# Substitutions in a minibinder against tRNA-acetylating toxin 2

The surface that the binder covered on tRNA-acetylating toxin 2 from Salmonella enteritidis centred on a beta strand rich in serine and alanine. Side chains this small leave the backbone accessible to hydrogen bonds. Around the strand lay nonpolar patches of proline and isoleucine, a tryptophan and several arginines.

Target sequence: MISTPEPLHAGHILTPFCCGVDSIDNWLKQRAMKNQTTGASRTFVCCGSDSNVLAYYSLASSAVTTNTSPGRFRRNMPDPIPVVVLGRLAVDKSLHGQGVARALVRDAGLRVIQVAETIGIRGMLVHALSDEAREFYQRVGFVPSPMDPMMLMVTLGDLVESV

The binder was a helical protein of 78 residues that met this surface mainly through its first two helices.

Starting binder sequence: DPLVRNMASFLRRMRGLTKAEKEAGVVVLQHAHRAWFGGLSAADLRKTVEAVMGKYSKSQQRIMERELKYFEAMLRAQ

The two are predicted to dock like this:
């Protein structure tokens, strides 16, 4: 059993985390806590029974322009169009094939809805690092942008409907 | 909440700018996030932004330089 996502803090054990991609593992271990402290990103983690982190995702405040967004973002919108970027998402190898990644995306969506209660957010944005990742994000409701098919977006309205 | 504070800060910095200048600010923001999550240095961020600055007007380049300095400072604080 793993915990529901919670904010990363200094008590979390990161060293054994292994998702199968070194750069993604290293970002969690080397950058995530510094960014948490400065507020540059907010990382949320799921732990096993031994407080080892087994899954994580990271959010940051971002924006897109009218020219780079799907038409559903654009109507009567001020530039820049505020979005939350899902900058990182990873699951330890021990949990692959169990739907954990989809559950992380759902949890991230719920948090973006909460942010939207305070400040105007139009949705979420993700940069897919591989075709496999792009296909995953498309299956869970993200839409490729006109300018970059590896940049995918989902509107706040679609997020709200999915909950 | 850092997400709210950072968004509000960016929107304040864009207030009063032309549409073209706001677009330029977003370009730098997006490059900064790619550097941020990619583990790149402030110098790498500057190089990537400078590689595209020539496509923009002088007023846009002024905004891009301002935003670039902002994100460089954040990267160096890490």
């Amino acid at each position: 059993m793993i915990s529901t996502p919670e904010p990363l803090h200094a008590g979390h054990i990161l060293t054994p985390f292994c998702c199968g991609v070194d750069s993604i593992d290293n970002w969690l271990k080397q950058r995530a806590m510094k960014n948490q402290t400065t507020g540059a990103s907010r990382t949320f983690v799921c732990c096993g029974s031994d407080s080892n982190v087994l899954a994580y995702y990271s959010l940051a405040s971002s924006a897109v322009t009218t020219n780079t967004s799907p038409g559903r973002f654009r109507r009567n919108m001020p530039d820049p169009i505020p979005v939350v970027v899902l900058g990182r998402l990873a699951v330890d190898k021990s949990l692959h094939g169990q739907g954990v990644a989809r559950a992380l995306v759902r949890d991230a969506g719920l948090r973006v809805i909460q942010v939207a209660e305070t400040i105007g957010i139009r949705g979420m944005l993700v940069h897919a690092l591989s075709d496999e990742a792009r296909e995953f994000y498309q299956r869970v409701g993200f839409v490729p942008s006109p300018m970059d098919p590896m940049m995918l977006m989902v509107t706040l309205g679609d997020l709200v409907e999915s909950v | 909440d850092p997400l709210v504070r950072n968004m509000a800060s960016f929107l304040r910095r864009m207030r009063g700018l032309t549409k073209a200048e706001k677009e330029a600010g977003v370009v730098v923001l997006q490059h900064a996030h790619r550097a941020w999550f990619g583990g790149l240095s402030a110098a790498d961020l500057r190089k990537t932004v400078e590689a595209v600055m020539g496509k923009y007007s002088k007023s846009q380049q002024r905004i891009m330089e301002r935003e670039l300095k902002y994100f460089e400072a954040m990267l160096r604080a890490q």

All structures and outcomes described here were predicted by computation, and none was measured in an experiment. Each trial made substitutions in the reference, meaning the best design up to that point, and was compared with it.

## Trial 1: L11M+F37H

The predicted binding call for L11M+F37H was a loss. In the binder's second helix, F37 had rested against target W27, S41, A60, G87 and R88, whereas histidine reached only G87 and R88. In the first helix, M11 kept leucine's contact with target P82 and added P80. The smaller, more polar ring probably filled its site less well, although neither substitution was tested alone. Both were discarded.

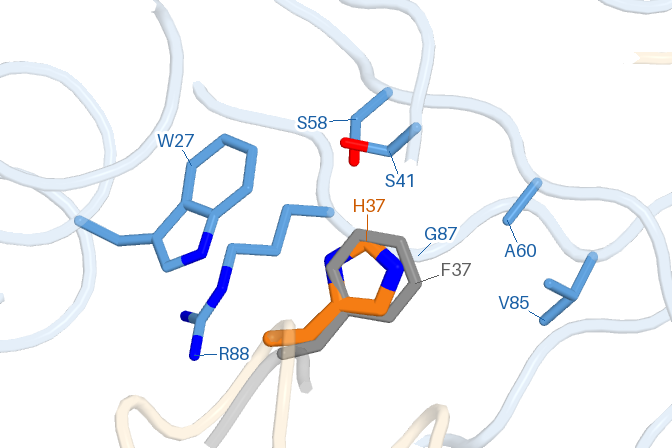
Binder F37H beside target W27, A60, G87 and R88, with the old side chain gray, the new one orange and target residues blue. Only one of the repeated predictions is pictured each time, with dashes for its possible hydrogen bonds; some don't hold up in repeat predictions, and the text doesn't count them.

## Trial 2: K22W

With K22W, modelled binding came out weaker than for the reference, so lysine stayed. This second-helix residue had touched target P80, and tryptophan covered both D79 and P80. However, binder F10 and M14 lost their hold on P80, suggesting that the bulky indole displaced its neighbours from a shared patch.

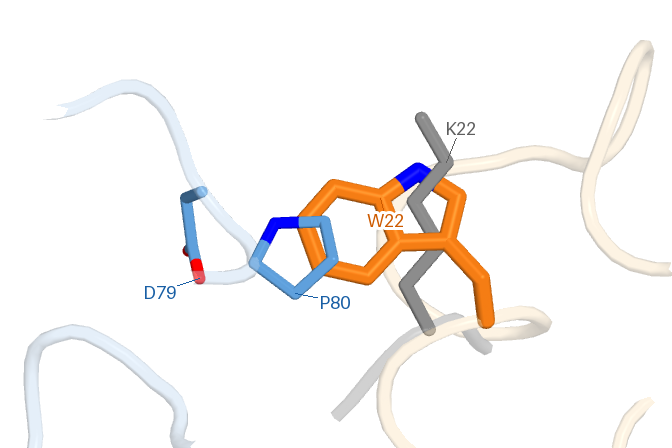
Binder K22W beside target D79 and P80.

## Trial 3: N6Q

On N6Q, predicted binding stayed put, and the substitution was not kept. Asparagine and glutamine at this first-helix position both hydrogen-bonded to the backbone of target G39, so the longer amide apparently did the same job.

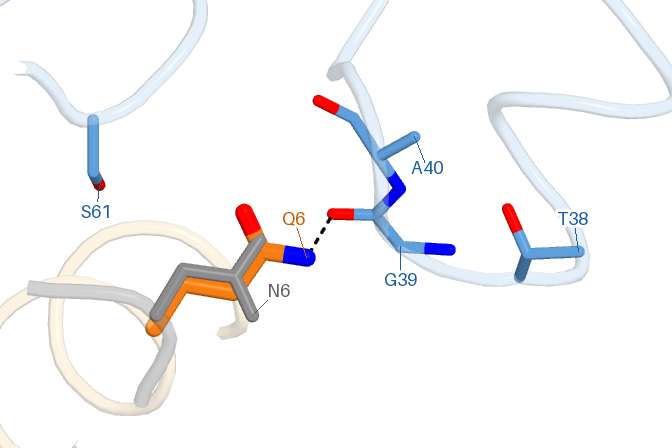
Binder N6Q near target T38, G39, A40 and S61.

## Trial 4: N6I+M7L+W36V

The computed call for N6I+M7L+W36V was a slight gain in binding, and this design became the reference. In the first helix, I6 exchanged the hydrogen bond to target G39 for packing against G39 and S61. Binder L7 retained methionine's contacts with target P82 and I119, but not those with S61, S62 and I121. In the second helix, V36 kept the backbone hydrogen bond to target W27 and the contact with A40, while losing N35.

Compact aliphatic side chains may have fitted this surface more easily, but no single substitution could be credited.

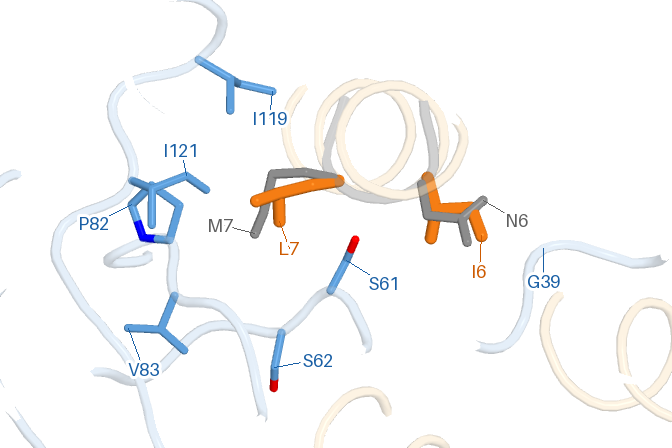
Binder M7L and N6I among target G39, S61, S62, P82, I119 and I121.

## Trial 5: L29S

With L29S, predicted binding came out slightly stronger, and serine was carried forward. Leucine in the second helix had lain against target S62 and A63, and serine instead hydrogen-bonded to S62. A small hydroxyl group plausibly suited that polar neighbour, though new contacts elsewhere, including binder F10 with target A63, may have contributed.

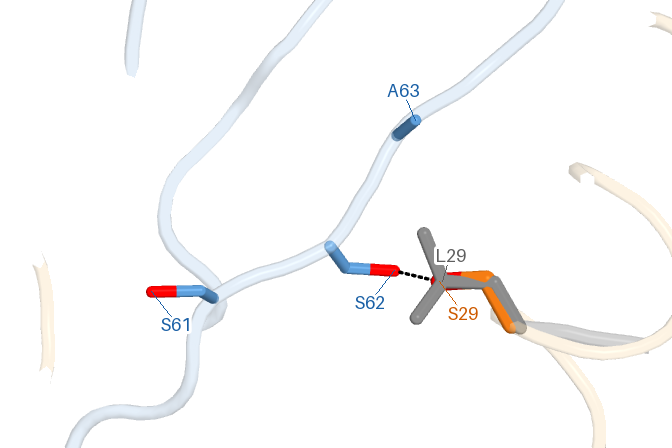
Binder L29S facing target S61, S62 and A63.

## Trial 6: S29I

On S29I, modelled binding went up, and isoleucine entered the reference. It gave up the hydrogen bond to target S62 and packed against that residue instead, while binder L11 regained target P80. Hydrophobicity alone could not explain this, because serine had edged out leucine. The shape of the beta-branched side chain may have mattered, but the contacts did not settle the question.

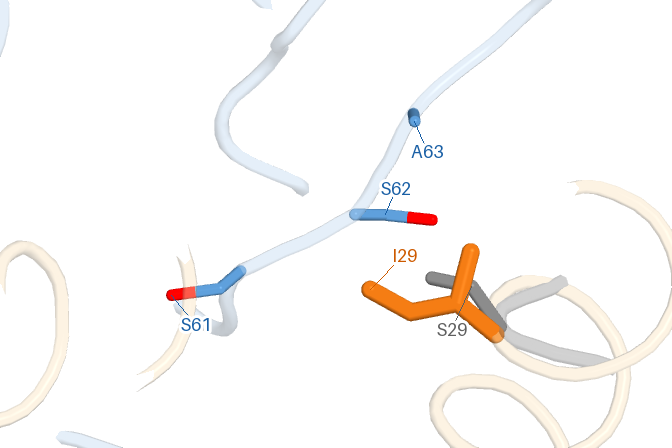
Binder S29I facing target S61, S62 and A63.

## Trial 7: M53R

The predicted binding call for M53R was no change, and methionine remained. Neither side chain at this third-helix position made lasting contact with the target, which probably explained why the added charge mattered so little.

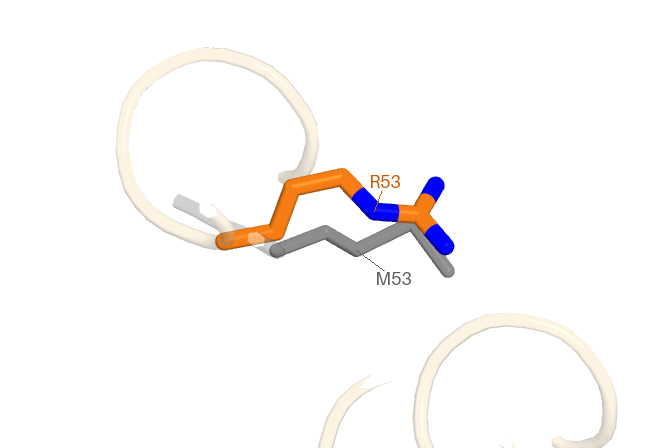
Binder M53R, with no target residue near enough to be drawn.

## Trial 8: H33L+R34H+Q78V

With H33L+R34H+Q78V, computed binding came out weaker, and the reference stood. In the second helix, L33 still touched target V85 but lacked histidine's hydrogen bonds to S62 and H127. Binder R34 had formed a hydrogen bond to target H127 and a salt bridge to D148, whereas H34 found no stable partner. At the binder's C terminus, V78 lay against target K34 and T38 without glutamine's hydrogen bond to N35.

Every substitution removed polar interactions, a likely source of the loss, but their shares could not be separated.

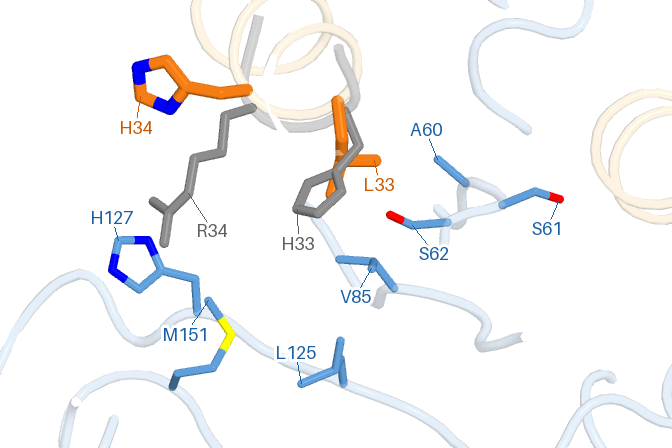
Binder H33L and R34H near target S61, S62, V85 and H127.

## Trial 9: H33N+A73K

On H33N+A73K, predicted binding rose slightly, and both substitutions joined the reference. Binder N33 gave up target H127 and V85, kept the hydrogen bond to S62 and added one to the backbone of S61. A short amide is well suited to bonding with an exposed strand. Position 73, in the binder's fourth helix, had no persistent target contact before or after. H33N was therefore the likelier contributor, although it was not isolated.

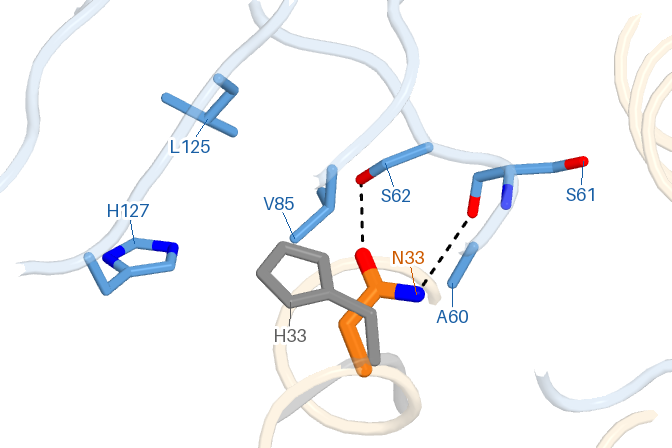
Binder H33N near target S61, S62, V85 and H127.

## Trial 10: G39Y+Q78Y

The modelled call for G39Y+Q78Y was no change in binding, and neither was retained. Binder G39, in the loop after the second helix, had bonded through its backbone to target R31. Tyrosine instead hydrogen-bonded to target R88 and the G87 backbone, and leaned on R88 and L129. Meanwhile, binder Y78 lost glutamine's contacts with target K34 and N35. Gains at one site may have offset losses at the other.

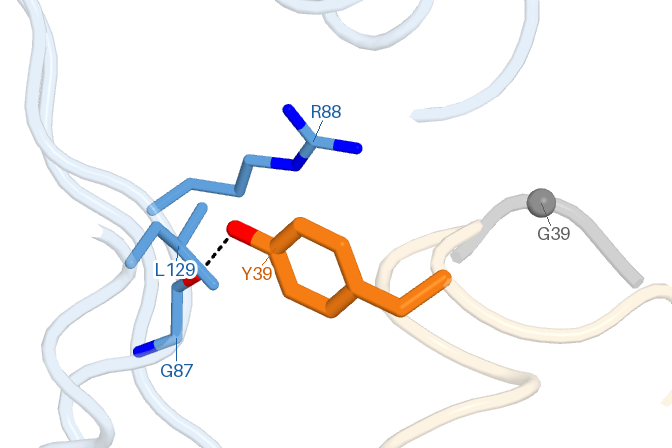
Binder G39Y near target G87, R88 and L129, with the old binder superimposed on the new pose.

## Trial 11: L3Q+G39T

With L3Q+G39T, predicted binding came out weaker, and the pair was dropped. In the first helix, L3 had nestled among target R42, L59, A60 and V115. Of that packing, glutamine kept only A60, while adding hydrogen bonds to target G39, A40 and S61. In the binder's loop, T39 lost the bond to target R31 and merely grazed R88.

Polar groups must shed water to enter an interface, so the new bonds may not have repaid the lost nonpolar packing. The loop substitution could also have contributed.

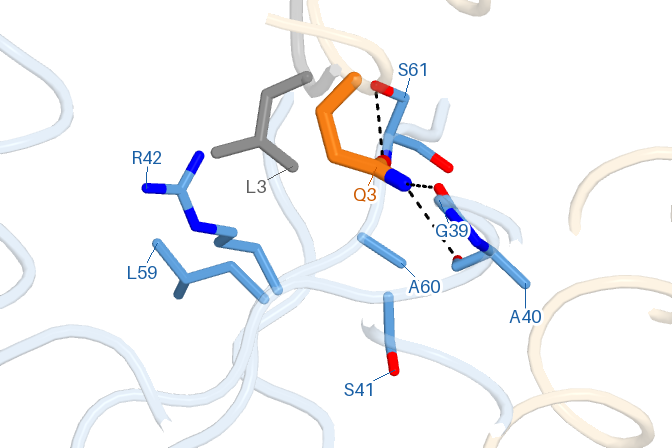
Binder L3Q among target G39, A40, R42, L59, A60 and S61.

## Trial 12: P2A+Q78N

On P2A+Q78N, computed binding held level, leaving the reference as it was. At the start of the first helix, A2 touched target R42 as proline had. Binder N78 stayed against target K34 and bonded to its backbone in place of N35. Both replacements seemed to offer equivalent interactions.

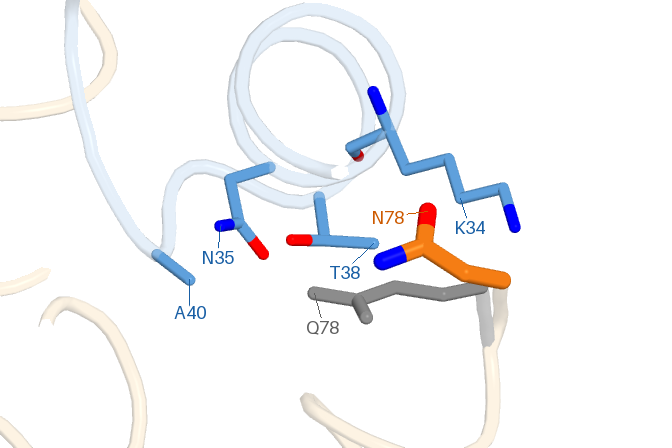
Binder Q78N near target K34, N35, T38 and A40.

## Trial 13: P2M+A8L

The predicted binding call for P2M+A8L was no change, and neither first-helix substitution was adopted. Binder M2 contacted target G39 where proline had contacted R42. Binder L8 settled against target I119, which alanine had only brushed, but binder V4 and L11 lost that same partner. Packing appeared to have been redistributed with little net benefit.

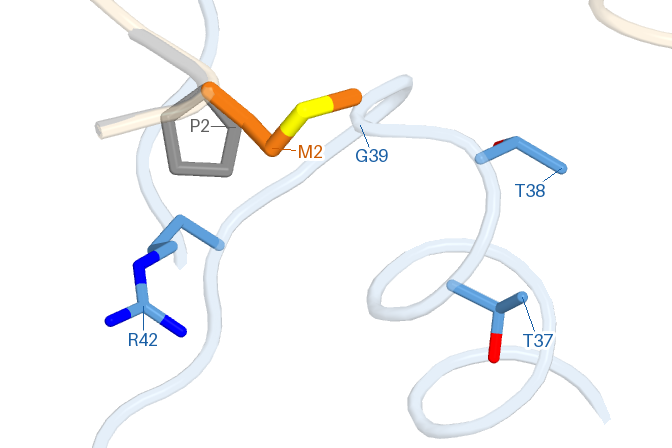
Binder P2M near target T37, T38, G39 and R42.

## Trial 14: R5T+I29N+G39Q

With R5T+I29N+G39Q, modelled binding came out about equal to the reference, which was retained. In the first helix, T5 lost arginine's faint contact with target T38 and G39. Binder N29 replaced packing against target S62 with a hydrogen bond to the S61 backbone. Binder Q39 lost the bond to target R31 and only skimmed G87, R88 and L129.

Binder L3 also shifted from target L59, A60 and S61 to F44 and R111. The level outcome may thus have concealed several compensating changes.

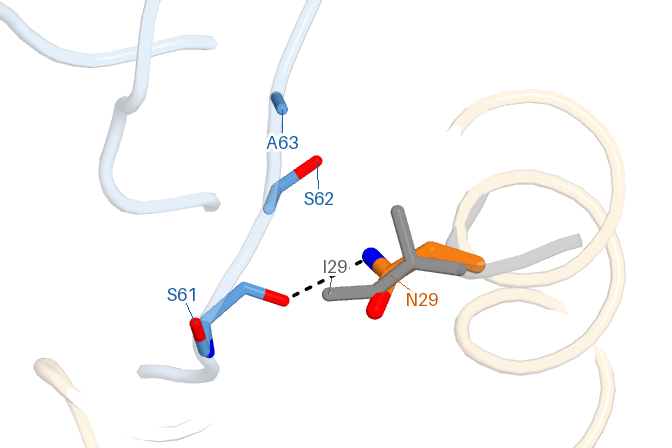
Binder I29N facing target S61, S62 and A63.

## Trial 15: I29K

On I29K, predicted binding stayed put, and isoleucine was kept. Lysine preserved the packing against target S62, presumably through its long aliphatic stem, and hydrogen-bonded to S61. However, binder L3 and I6 lost their own interactions with target S61, which may have cancelled any benefit.

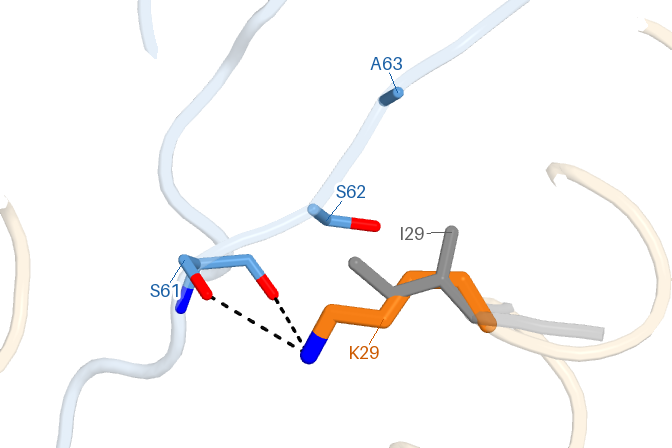
Binder I29K facing target S61, S62 and A63.

## Trial 16: L3V+R5S+I6H

The computed call for L3V+R5S+I6H was a loss of binding, and these first-helix substitutions were set aside. Binder V3 touched target A60 and S61 but lacked leucine's reach to R42, L59 and V115, as well as its backbone bond to S61. Binder S5 lost arginine's marginal contacts, and H6 left target S61 to touch G39 and bond to the T38 backbone. As in trial 11, reduced packing at binder position 3 was a plausible but unisolated cause.

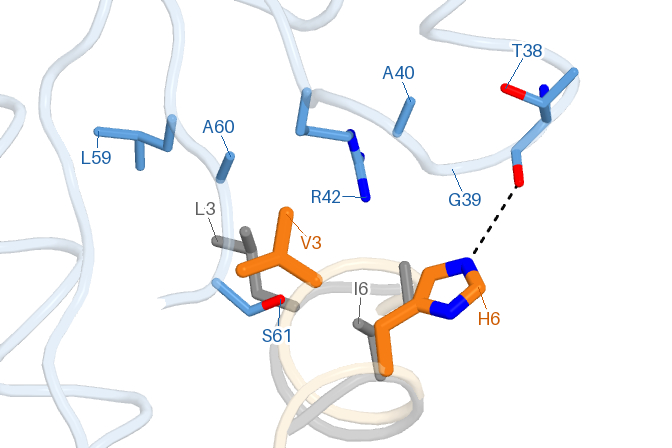
Binder L3V and I6H among target T38, G39, R42, L59, A60 and S61.

## Trial 17: Q30L

With Q30L, predicted binding came out far weaker, and glutamine stayed. In the second helix, Q30 had hydrogen-bonded to the backbone of target A63, which a leucine side chain cannot do. The variant could not be placed reliably on the target, so its contacts were unknown. By inference, that bond helped hold the helix in register along the strand.

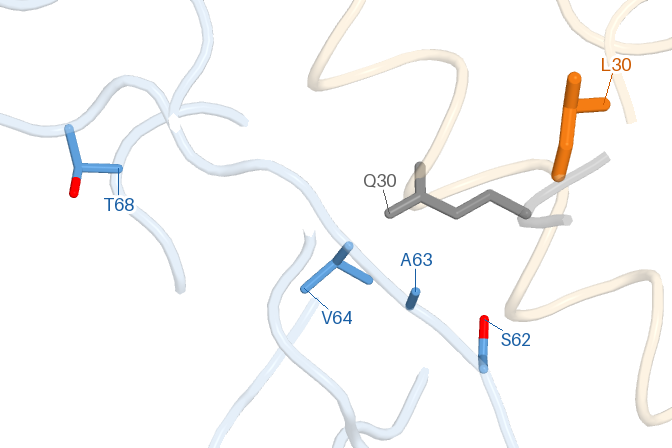
Binder Q30L near target S62, A63, V64 and T68.

## The resulting design

The best design overall was the reference established in trial 9, carrying N6I+M7L+L29I+H33N+W36V+A73K relative to the start. Its predicted binding was far better than that of the starting design, and its interface was modelled with confidence.

Final binder sequence: DPLVRILASFLRRMRGLTKAEKEAGVVVIQHANRAVFGGLSAADLRKTVEAVMGKYSKSQQRIMERELKYFEKMLRAQ

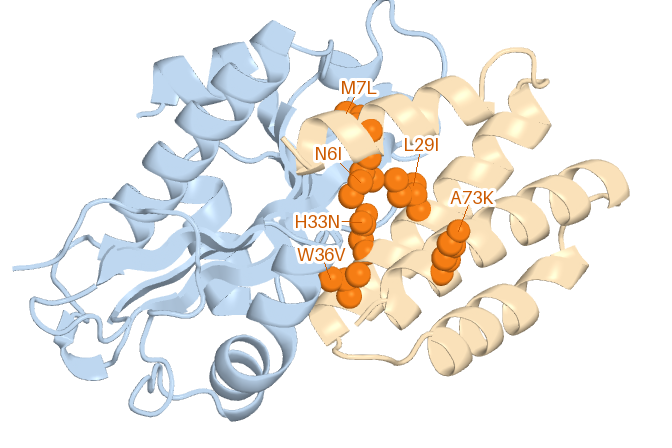
The whole final complex, with the target pale blue, the binder pale orange and side chains that differ from the start as orange spheres.

## What this target wanted from a binder

Along the target's central strand, the predictions favored side chains that could hydrogen-bond to exposed backbone. The clearest case was binder Q30, paired with target A63, and more tentatively binder N33, paired with target S61 and S62. Binder position 29 was more permissive: isoleucine outdid serine and leucine, yet lysine did about as well, as did asparagine in combination with other substitutions.

Around those bonds, the predictions favored nonpolar packing. Binder L3 lay among target R42, L59, A60 and V115, and binder F37 against target W27, G87 and R88, although the evidence for both came from combined substitutions. Compact aliphatic residues at binder positions 6, 7 and 36 were slightly preferred as a group, and binder F10, M14, K22 and V26 shared target P80. The substitutions tried at binder positions 2, 8 and 53 came with little change.

The predictions argued most strongly against leucine at binder position 30, and also against tryptophan at 22. They disfavored designs with smaller or more polar residues at binder positions 3 or 37, and the joint removal of polar interactions at 33, 34 and 78.